The target is an oxidoreductase molybdopterin-binding domain-containing protein from Gemmobacter, or possibly one domain of it. Its site consists mostly of loops and mixes aromatic side chains with polar and charged ones.

Target sequence: MTRMLPARNVLLGASLSLCAFAAVAAGQEDVLLTVTAADGAQHDFDRAALEVLPQVSFTTRTIWTEEPTTFTGPPLKAVLEQSGIEGGDVQLLALNDYAIDLKWAEIEEKAPIIATRINGAEFTVRDNGPLWVMYPFDSDIRYQDEIIYASSVWQLIAISAVTP

Starting design, a 72-residue minibinder: QEELRLILRVRAKINGVDRDFEVYMDSDGKDAYIKDVETKEFIDQVMGQAIVQALRSIPGVEEIEFYLPEDQ

Folding the sequences together gives this model.
Amino acid sequence: MTRMLPARNVLLGASLSLCAFAAVAAGQEDVLLTVTAADGAQHDFDRAALEVLPQVSFTTRTIWTEEPTTFTGPPLKAVLEQSGIEGGDVQLLALNDYAIDLKWAEIEEKAPIIATRINGAEFTVRDNGPLWVMYPFDSDIRYQDEIIYASSVWQLIAISAVTP
Amino acid sequence: QEELRLILRVRAKINGVDRDFEVYMDSDGKDAYIKDVETKEFIDQVMGQAIVQALRSIPGVEEIEFYLPEDQ
Repeated sequence: MTRMLPARNVLLGASLSLCAFAAVAAGQEDVLLTVTAADGAQHDFDRAALEVLPQVSFTTRTIWTEEPTTFTGPPLKAVLEQSGIEGGDVQLLALNDYAIDLKWAEIEEKAPIIATRINGAEFTVRDNGPLWVMYPFDSDIRYQDEIIYASSVWQLIAISAVTP
Repeated sequence: QEELRLILRVRAKINGVDRDFEVYMDSDGKDAYIKDVETKEFIDQVMGQAIVQALRSIPGVEEIEFYLPEDQ
């Protein structure tokens, strides 16, 4: 078999790598977030993968929290770009099947973030974790808006590029 | 307190008419309850992240404005 068209043999290796990565993730680090690009490519993030990205931290009041709370995590845009998404709408999916589409134009360089920590600590599913899409509500009155409230997704598990 | 906490005041234009709602959350911060101010009736109960979807599901809703309750 001298067919180098398997440039596709690269394909074979990639397929095996994908399976191997899935197995390793299940055995070593829990996958917290799966991002699927428009071409169907899947990018899994464990906590370490999210926390090595640029980090943003802010303290804000929210309608869901009783006290001013400090949220820390990578910007959503940084996570999308790491996953090969550089434009187009995305769908955010929560553990309980809540889903919301978010337009690319509504995603700022530093907001929202995917918070991996609240007040410096990891937080569990029972505390709306481990990932919460969060905006710095106190920083700009324009965040008091229906799209922003709807996109502040707790228990985030997946993001998908929306078909063109 | 085991009471509902007022978290949002809402003005929605429905078929050209302004209607006022209040949104409450339970003490564990998971469920939200939407109350019609005029009738004083609760019209919906949703997960707290789904408040906007619930308001948008009201037949004839057009514009929705949100106001934080005064915290003083």

Every structure and outcome here comes from computational prediction, not measurement. Each trial modifies the reference, meaning the best design so far, and its changes are carried forward only if they improve on it.

As long as A50M and I51N are included, the binder is predicted to fall far short of the reference. Binder Ala50 rests against target Tyr98, while binder Ile51 grazes target Ile63. The variant cannot be placed reliably, so explanations are tentative: methionine may crowd the tyrosine, or asparagine may unsettle the binder's helix.

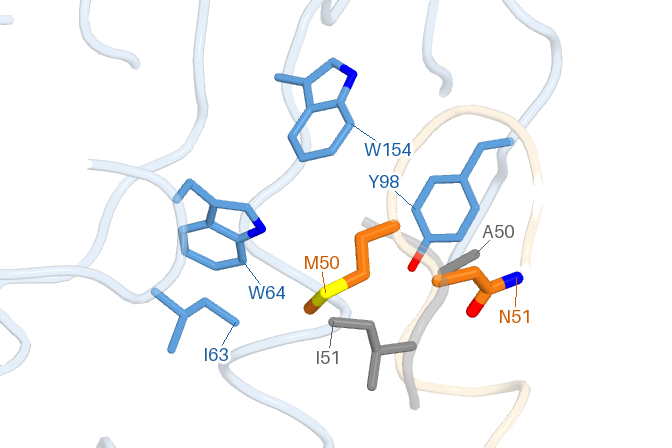
A50M and I51N near target Ile63 and Tyr98, with old side chains gray, new ones orange and target residues blue. Only one of the repeated predictions is pictured each time, with dashes for its possible hydrogen bonds; the text counts only contacts that most of the models share.

After I7W, M25L, I51V and V52K, the binder is expected to bind much more loosely. In the reference, these positions lay nonpolar side chains against target Ile63, Trp64, Glu146 and Ala150. No dependable complex emerges; bulky tryptophan or charged lysine may fit poorly there.

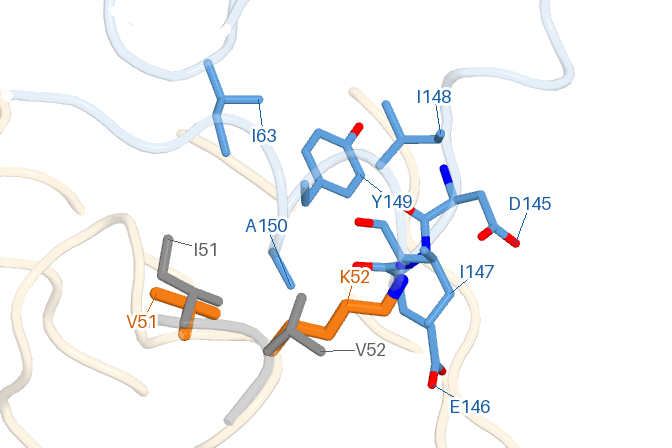
V52K and I51V laid onto the earlier pose, near target Ile63, Glu146 and Ala150.

For V17K, E38D, Q49N and Q53K, the computed verdict is detrimental. Binder Val17 and Glu38 have no lasting target contact, whereas Gln49 hydrogen-bonds to target Asn96, Tyr98 and Trp154. Asparagine keeps the amide but is a carbon shorter and may lack the reach, although the variant's placement is too uncertain to tell.

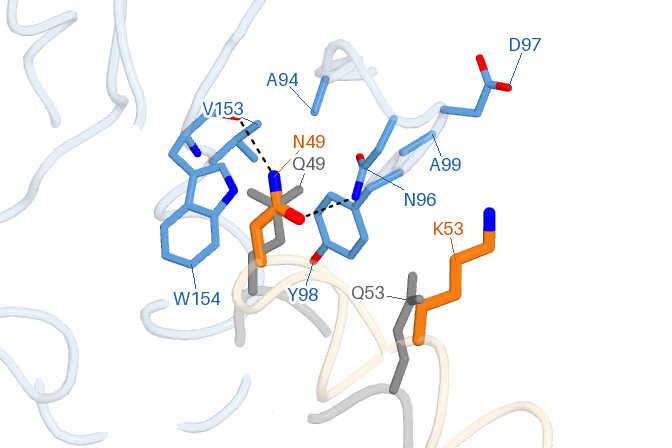
Q49N and Q53K near target Asn96, Tyr98 and Trp154.

On this prediction, E38D, Q49N, Q53K and L68E would make binding far weaker. Besides shortening binder Gln49, this set puts a charge where binder Leu68 lies against target Gln144. Nearby target acids might repel it, but there is no trustworthy pose to check.

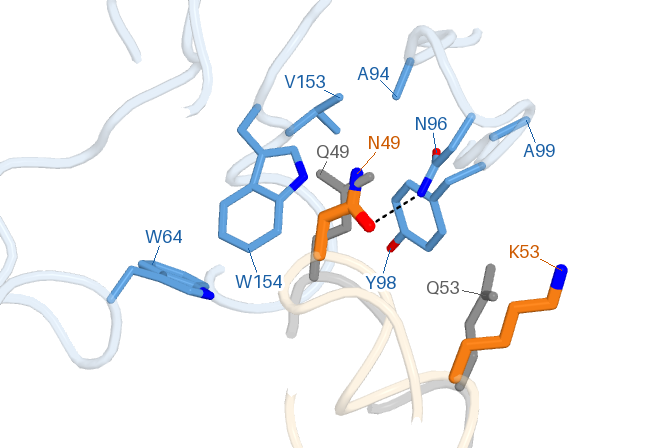
Q49N and Q53K beside target Tyr98, Ala99 and Trp154.

In terms of predicted binding, R5N and R56Y make the binder inferior to the reference. Binder Arg5 and Arg56 form salt bridges with target Glu66 and Glu146, respectively. Neutral replacements cannot keep those charge pairs, which may explain why the variant finds no clear placement.

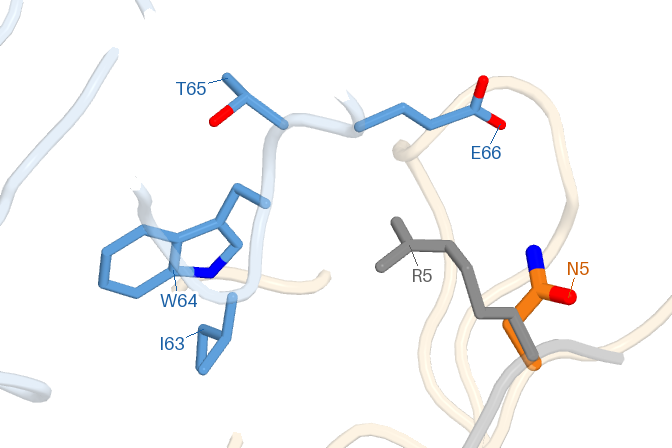
R5N near target Ile63 and Glu66.

With R5P included, the binder is expected to underperform the reference badly. The salt bridge to target Glu66 cannot form, and the pose becomes uncertain. Proline also lacks a backbone amide hydrogen, so it may disrupt the binder's first strand.

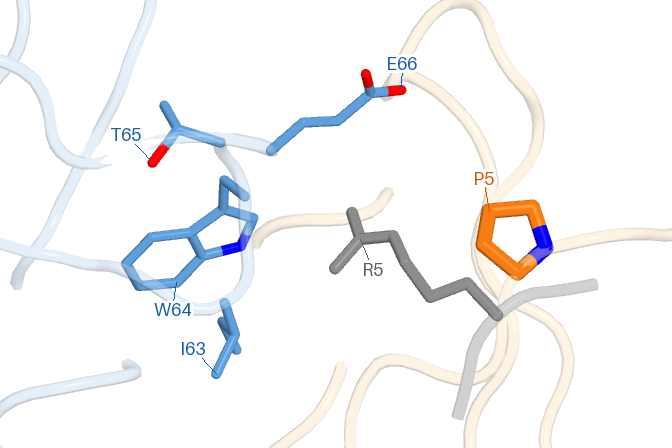
R5P near target Ile63 and Glu66.

After Q53R, the binder is predicted to bind tighter, and this variant becomes the reference. Binder Gln53, in the helix, lies against target Tyr98 and hydrogen-bonds to the backbone of target Ala99. Arginine keeps only the tyrosine contact, so the gain may reflect a long, positively charged side chain suiting an aromatic ring.

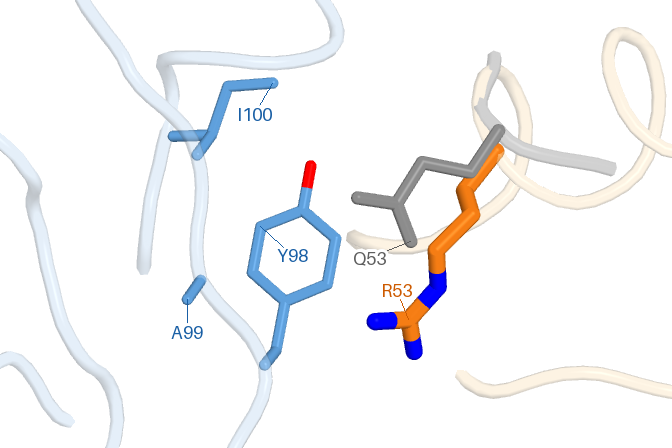
Q53R beside target Tyr98 and Ala99.

For M47N with Y67F, the computed verdict is beneficial, and both changes join the reference. Binder Met47, on a strand, touches target Asn96 and Trp154; asparagine stays against Trp154 and adds a hydrogen bond to it. Binder residue 67 has no persistent target contact either way, making the new bond the more plausible cause.

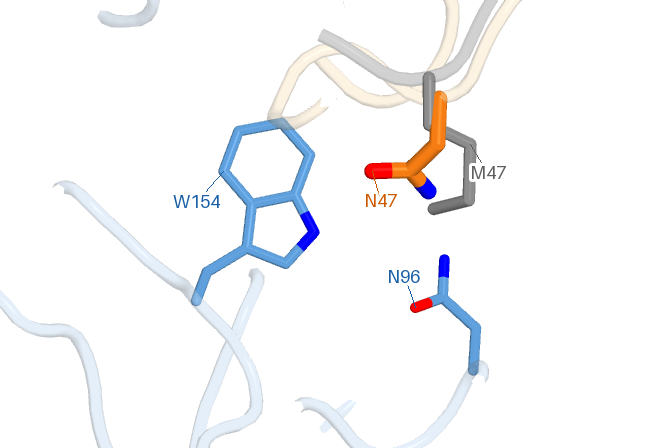
M47N beside target Asn96 and Trp154.

On this prediction, N47M would make binding weaker. The restored methionine touches target Asn96 but gives up the packing and hydrogen bond with target Trp154. Because binder Phe67 stays in place, this trial isolates a contribution from Asn47, which is retained.

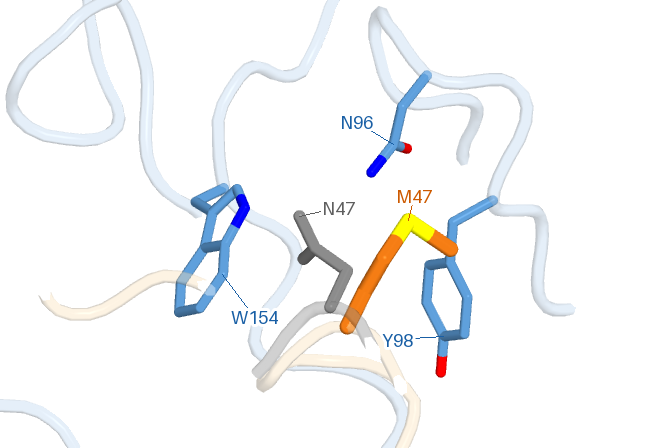
N47M among target Asn96, Tyr98 and Trp154.

In modelled binding, R5M, L8I, G48Y and Q49I leave the binder far inferior to the reference. Binder Arg5 and Leu8 meet target Glu66 and Ile63, while the backbone of binder Gly48 bonds to target Trp64. No convincing complex remains. Lost charge, a crowded loop or the missing Gln49 amide could each contribute.

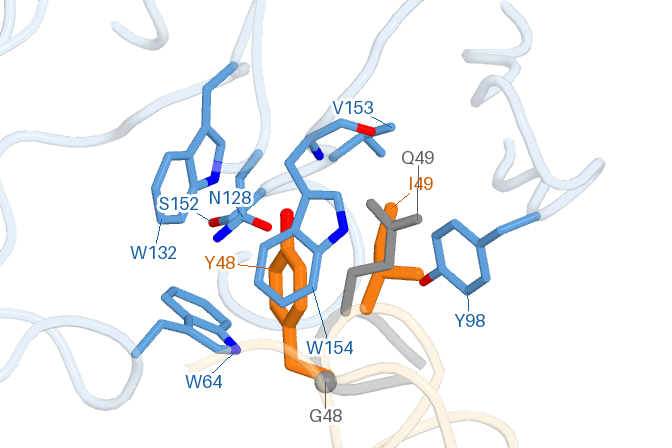
Q49I and G48Y laid onto the earlier pose, near target Trp64, Tyr98 and Trp154.

With E65T included, the binder is expected to track the reference closely. Neither side chain at this strand position holds a target contact. Elsewhere, binder Leu68 gains packing with target Gln144 and binder Lys30 loses it with target Arg126. The reference stands.

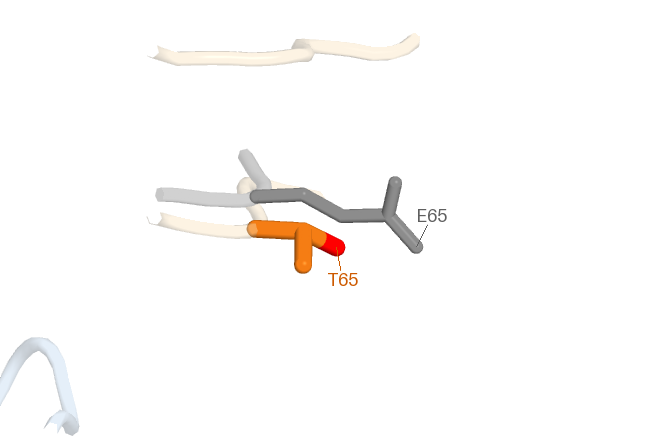
E65T, with no target residue close enough to draw.

After R53K, the binder is predicted to bind as before. Lysine lies against target Tyr98 as arginine does, suggesting that either long, positive side chain serves. It also makes Q53K a less likely culprit in the earlier combinations. Binder Arg53 stays.

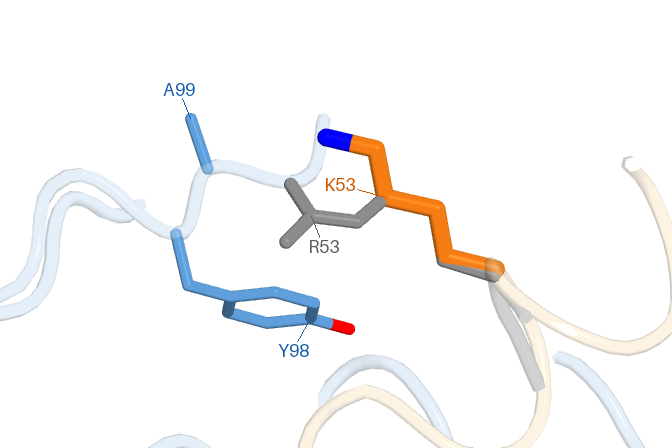
R53K beside target Tyr98 and Ala99.

For L8T, K30N, G48A and A50I, the computed verdict is detrimental. Binder Thr8 only brushes target Ile63, and binder Asn30 loses lysine's hydrogen bonds to the target backbone at Val125 and Arg126. Binder residues 48 and 50 keep their contacts, but neighbouring Asn47 loses target Trp154, and Gln49 its bond to target Asn96. Added bulk may distort this loop, though no change is isolated.

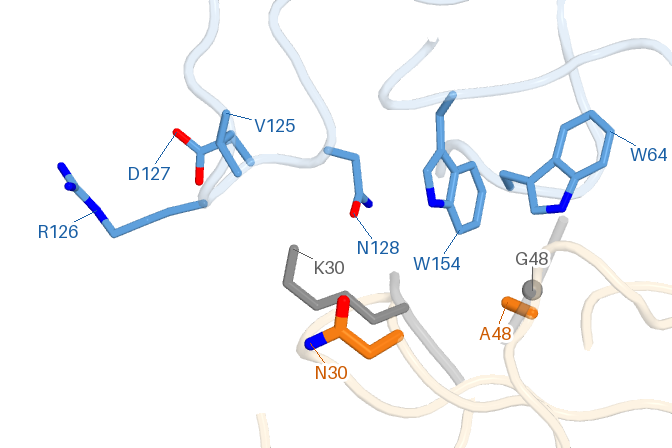
K30N and G48A near target Trp64, Arg126 and Trp154.

On this prediction, R5K, Q49N, R53K and L68Q would make binding much weaker. The variant has no reliable pose. Since R53K alone is tolerated and binder Leu68 only skims the target, suspicion falls on the changes facing target Glu66 and Trp154, where similar chemistry may not preserve the geometry.

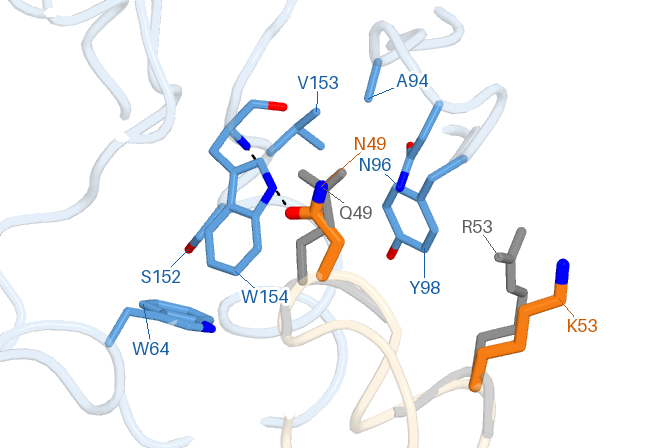
Q49N and R53K near target Asn96, Tyr98 and Trp154.

In terms of predicted binding, K40G, I64L, E65T and F66N make the binder superior to the reference, and all are carried forward. Binder Leu64 settles against target Glu146, which isoleucine only grazes. Binder Asn66 gives up phenylalanine's contacts with target Glu146 and Tyr149, but binder Phe67 now covers both, plus target Gln144 and Asp145. Binder residue 40 stays out of contact. Repacking plausibly explains the gain, but no single change can take the credit.

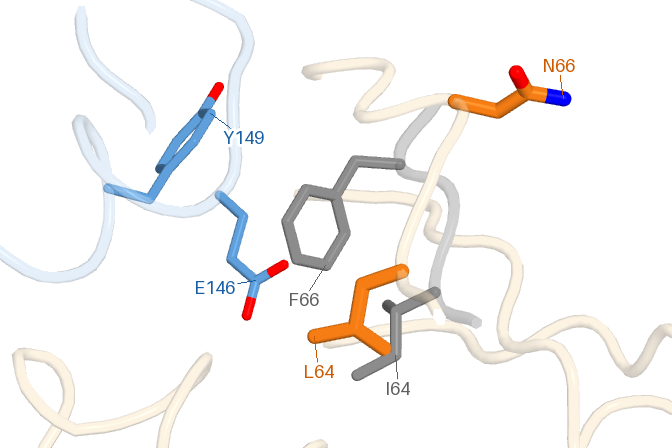
F66N and I64L beside target Glu146 and Tyr149.

As long as D28E and Q45R are included, the binder is expected to stay level with the reference. Neither position engages the target steadily, before or after. A salt bridge from binder Asp71 to target Arg61 disappears, suggesting that it matters little. Neither change is kept.

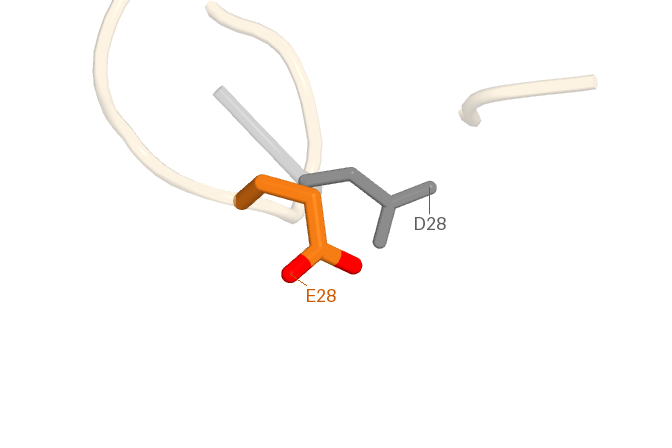
D28E, with no target residue close enough to draw.

After R5E, the binder is predicted to bind far more loosely. The salt bridge with target Glu66 gives way to two neighbouring negative charges. The pose shifts and binder Phe67 leaves target Gln144, consistent with repulsion disturbing the wider interface.

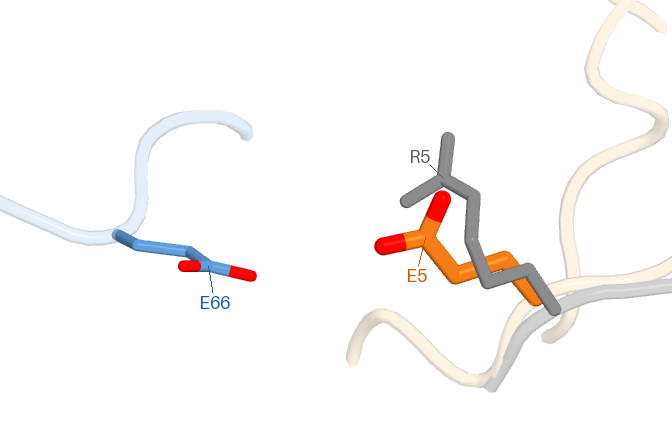
R5E beside target Glu66, with the old binder laid onto the new pose.

For R5K, L8R, K30V and R53F, the computed verdict is strongly detrimental. Valine cannot reproduce binder Lys30's hydrogen bonds to target Arg126 and Asn128, and binder Arg8 brings charge to a position facing nonpolar target Ile63. With the partners of target Glu66 and Tyr98 also altered and the pose unresolved, the cause remains open.

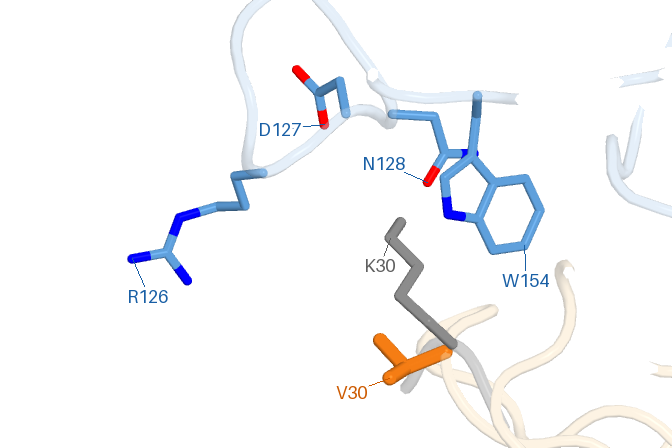
K30V laid onto the earlier pose, near target Arg126, Asn128 and Trp154.

The best design carries K40G, M47N, Q53R, I64L, E65T, F66N and Y67F. It is predicted to bind far better than the start, with a confidently modelled interface.

Final sequence: QEELRLILRVRAKINGVDRDFEVYMDSDGKDAYIKDVETGEFIDQVNGQAIVRALRSIPGVEELTNFLPEDQ

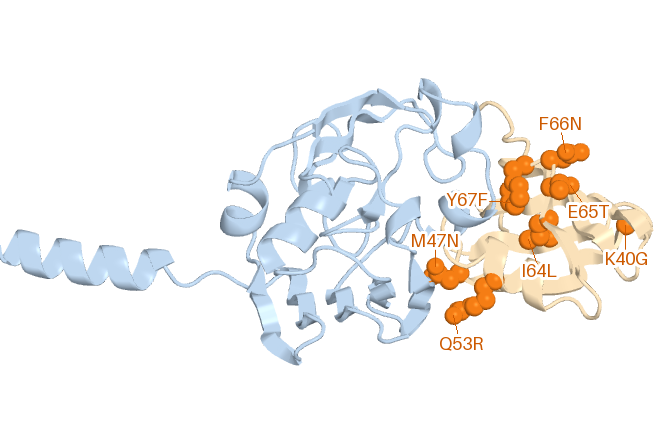
The final complex, with the target pale blue, the binder pale orange and side chains that differ from the start as orange spheres.

The predictions favor a binder that fits closely around target Trp64, Tyr98 and Trp154. On the binder, that means asparagine at 47, arginine or lysine at 53 and, judging only from combined changes, glutamine at 49 between small residues and lysine at 30. They also favor binder Arg5 opposite target Glu66, and probably Arg56 opposite target Glu146. Nonpolar binder side chains complete the fit, with Ile7 and Leu8 on target Ile63, Met25 on target Trp64, and Val52, Leu64 and Phe67 along the target's Gln144 to Ala150 stretch. The clearest things to avoid are glutamate and proline at binder position 5; shortening Gln49, enlarging its neighbours and putting charge into the nonpolar contacts also look unfavorable.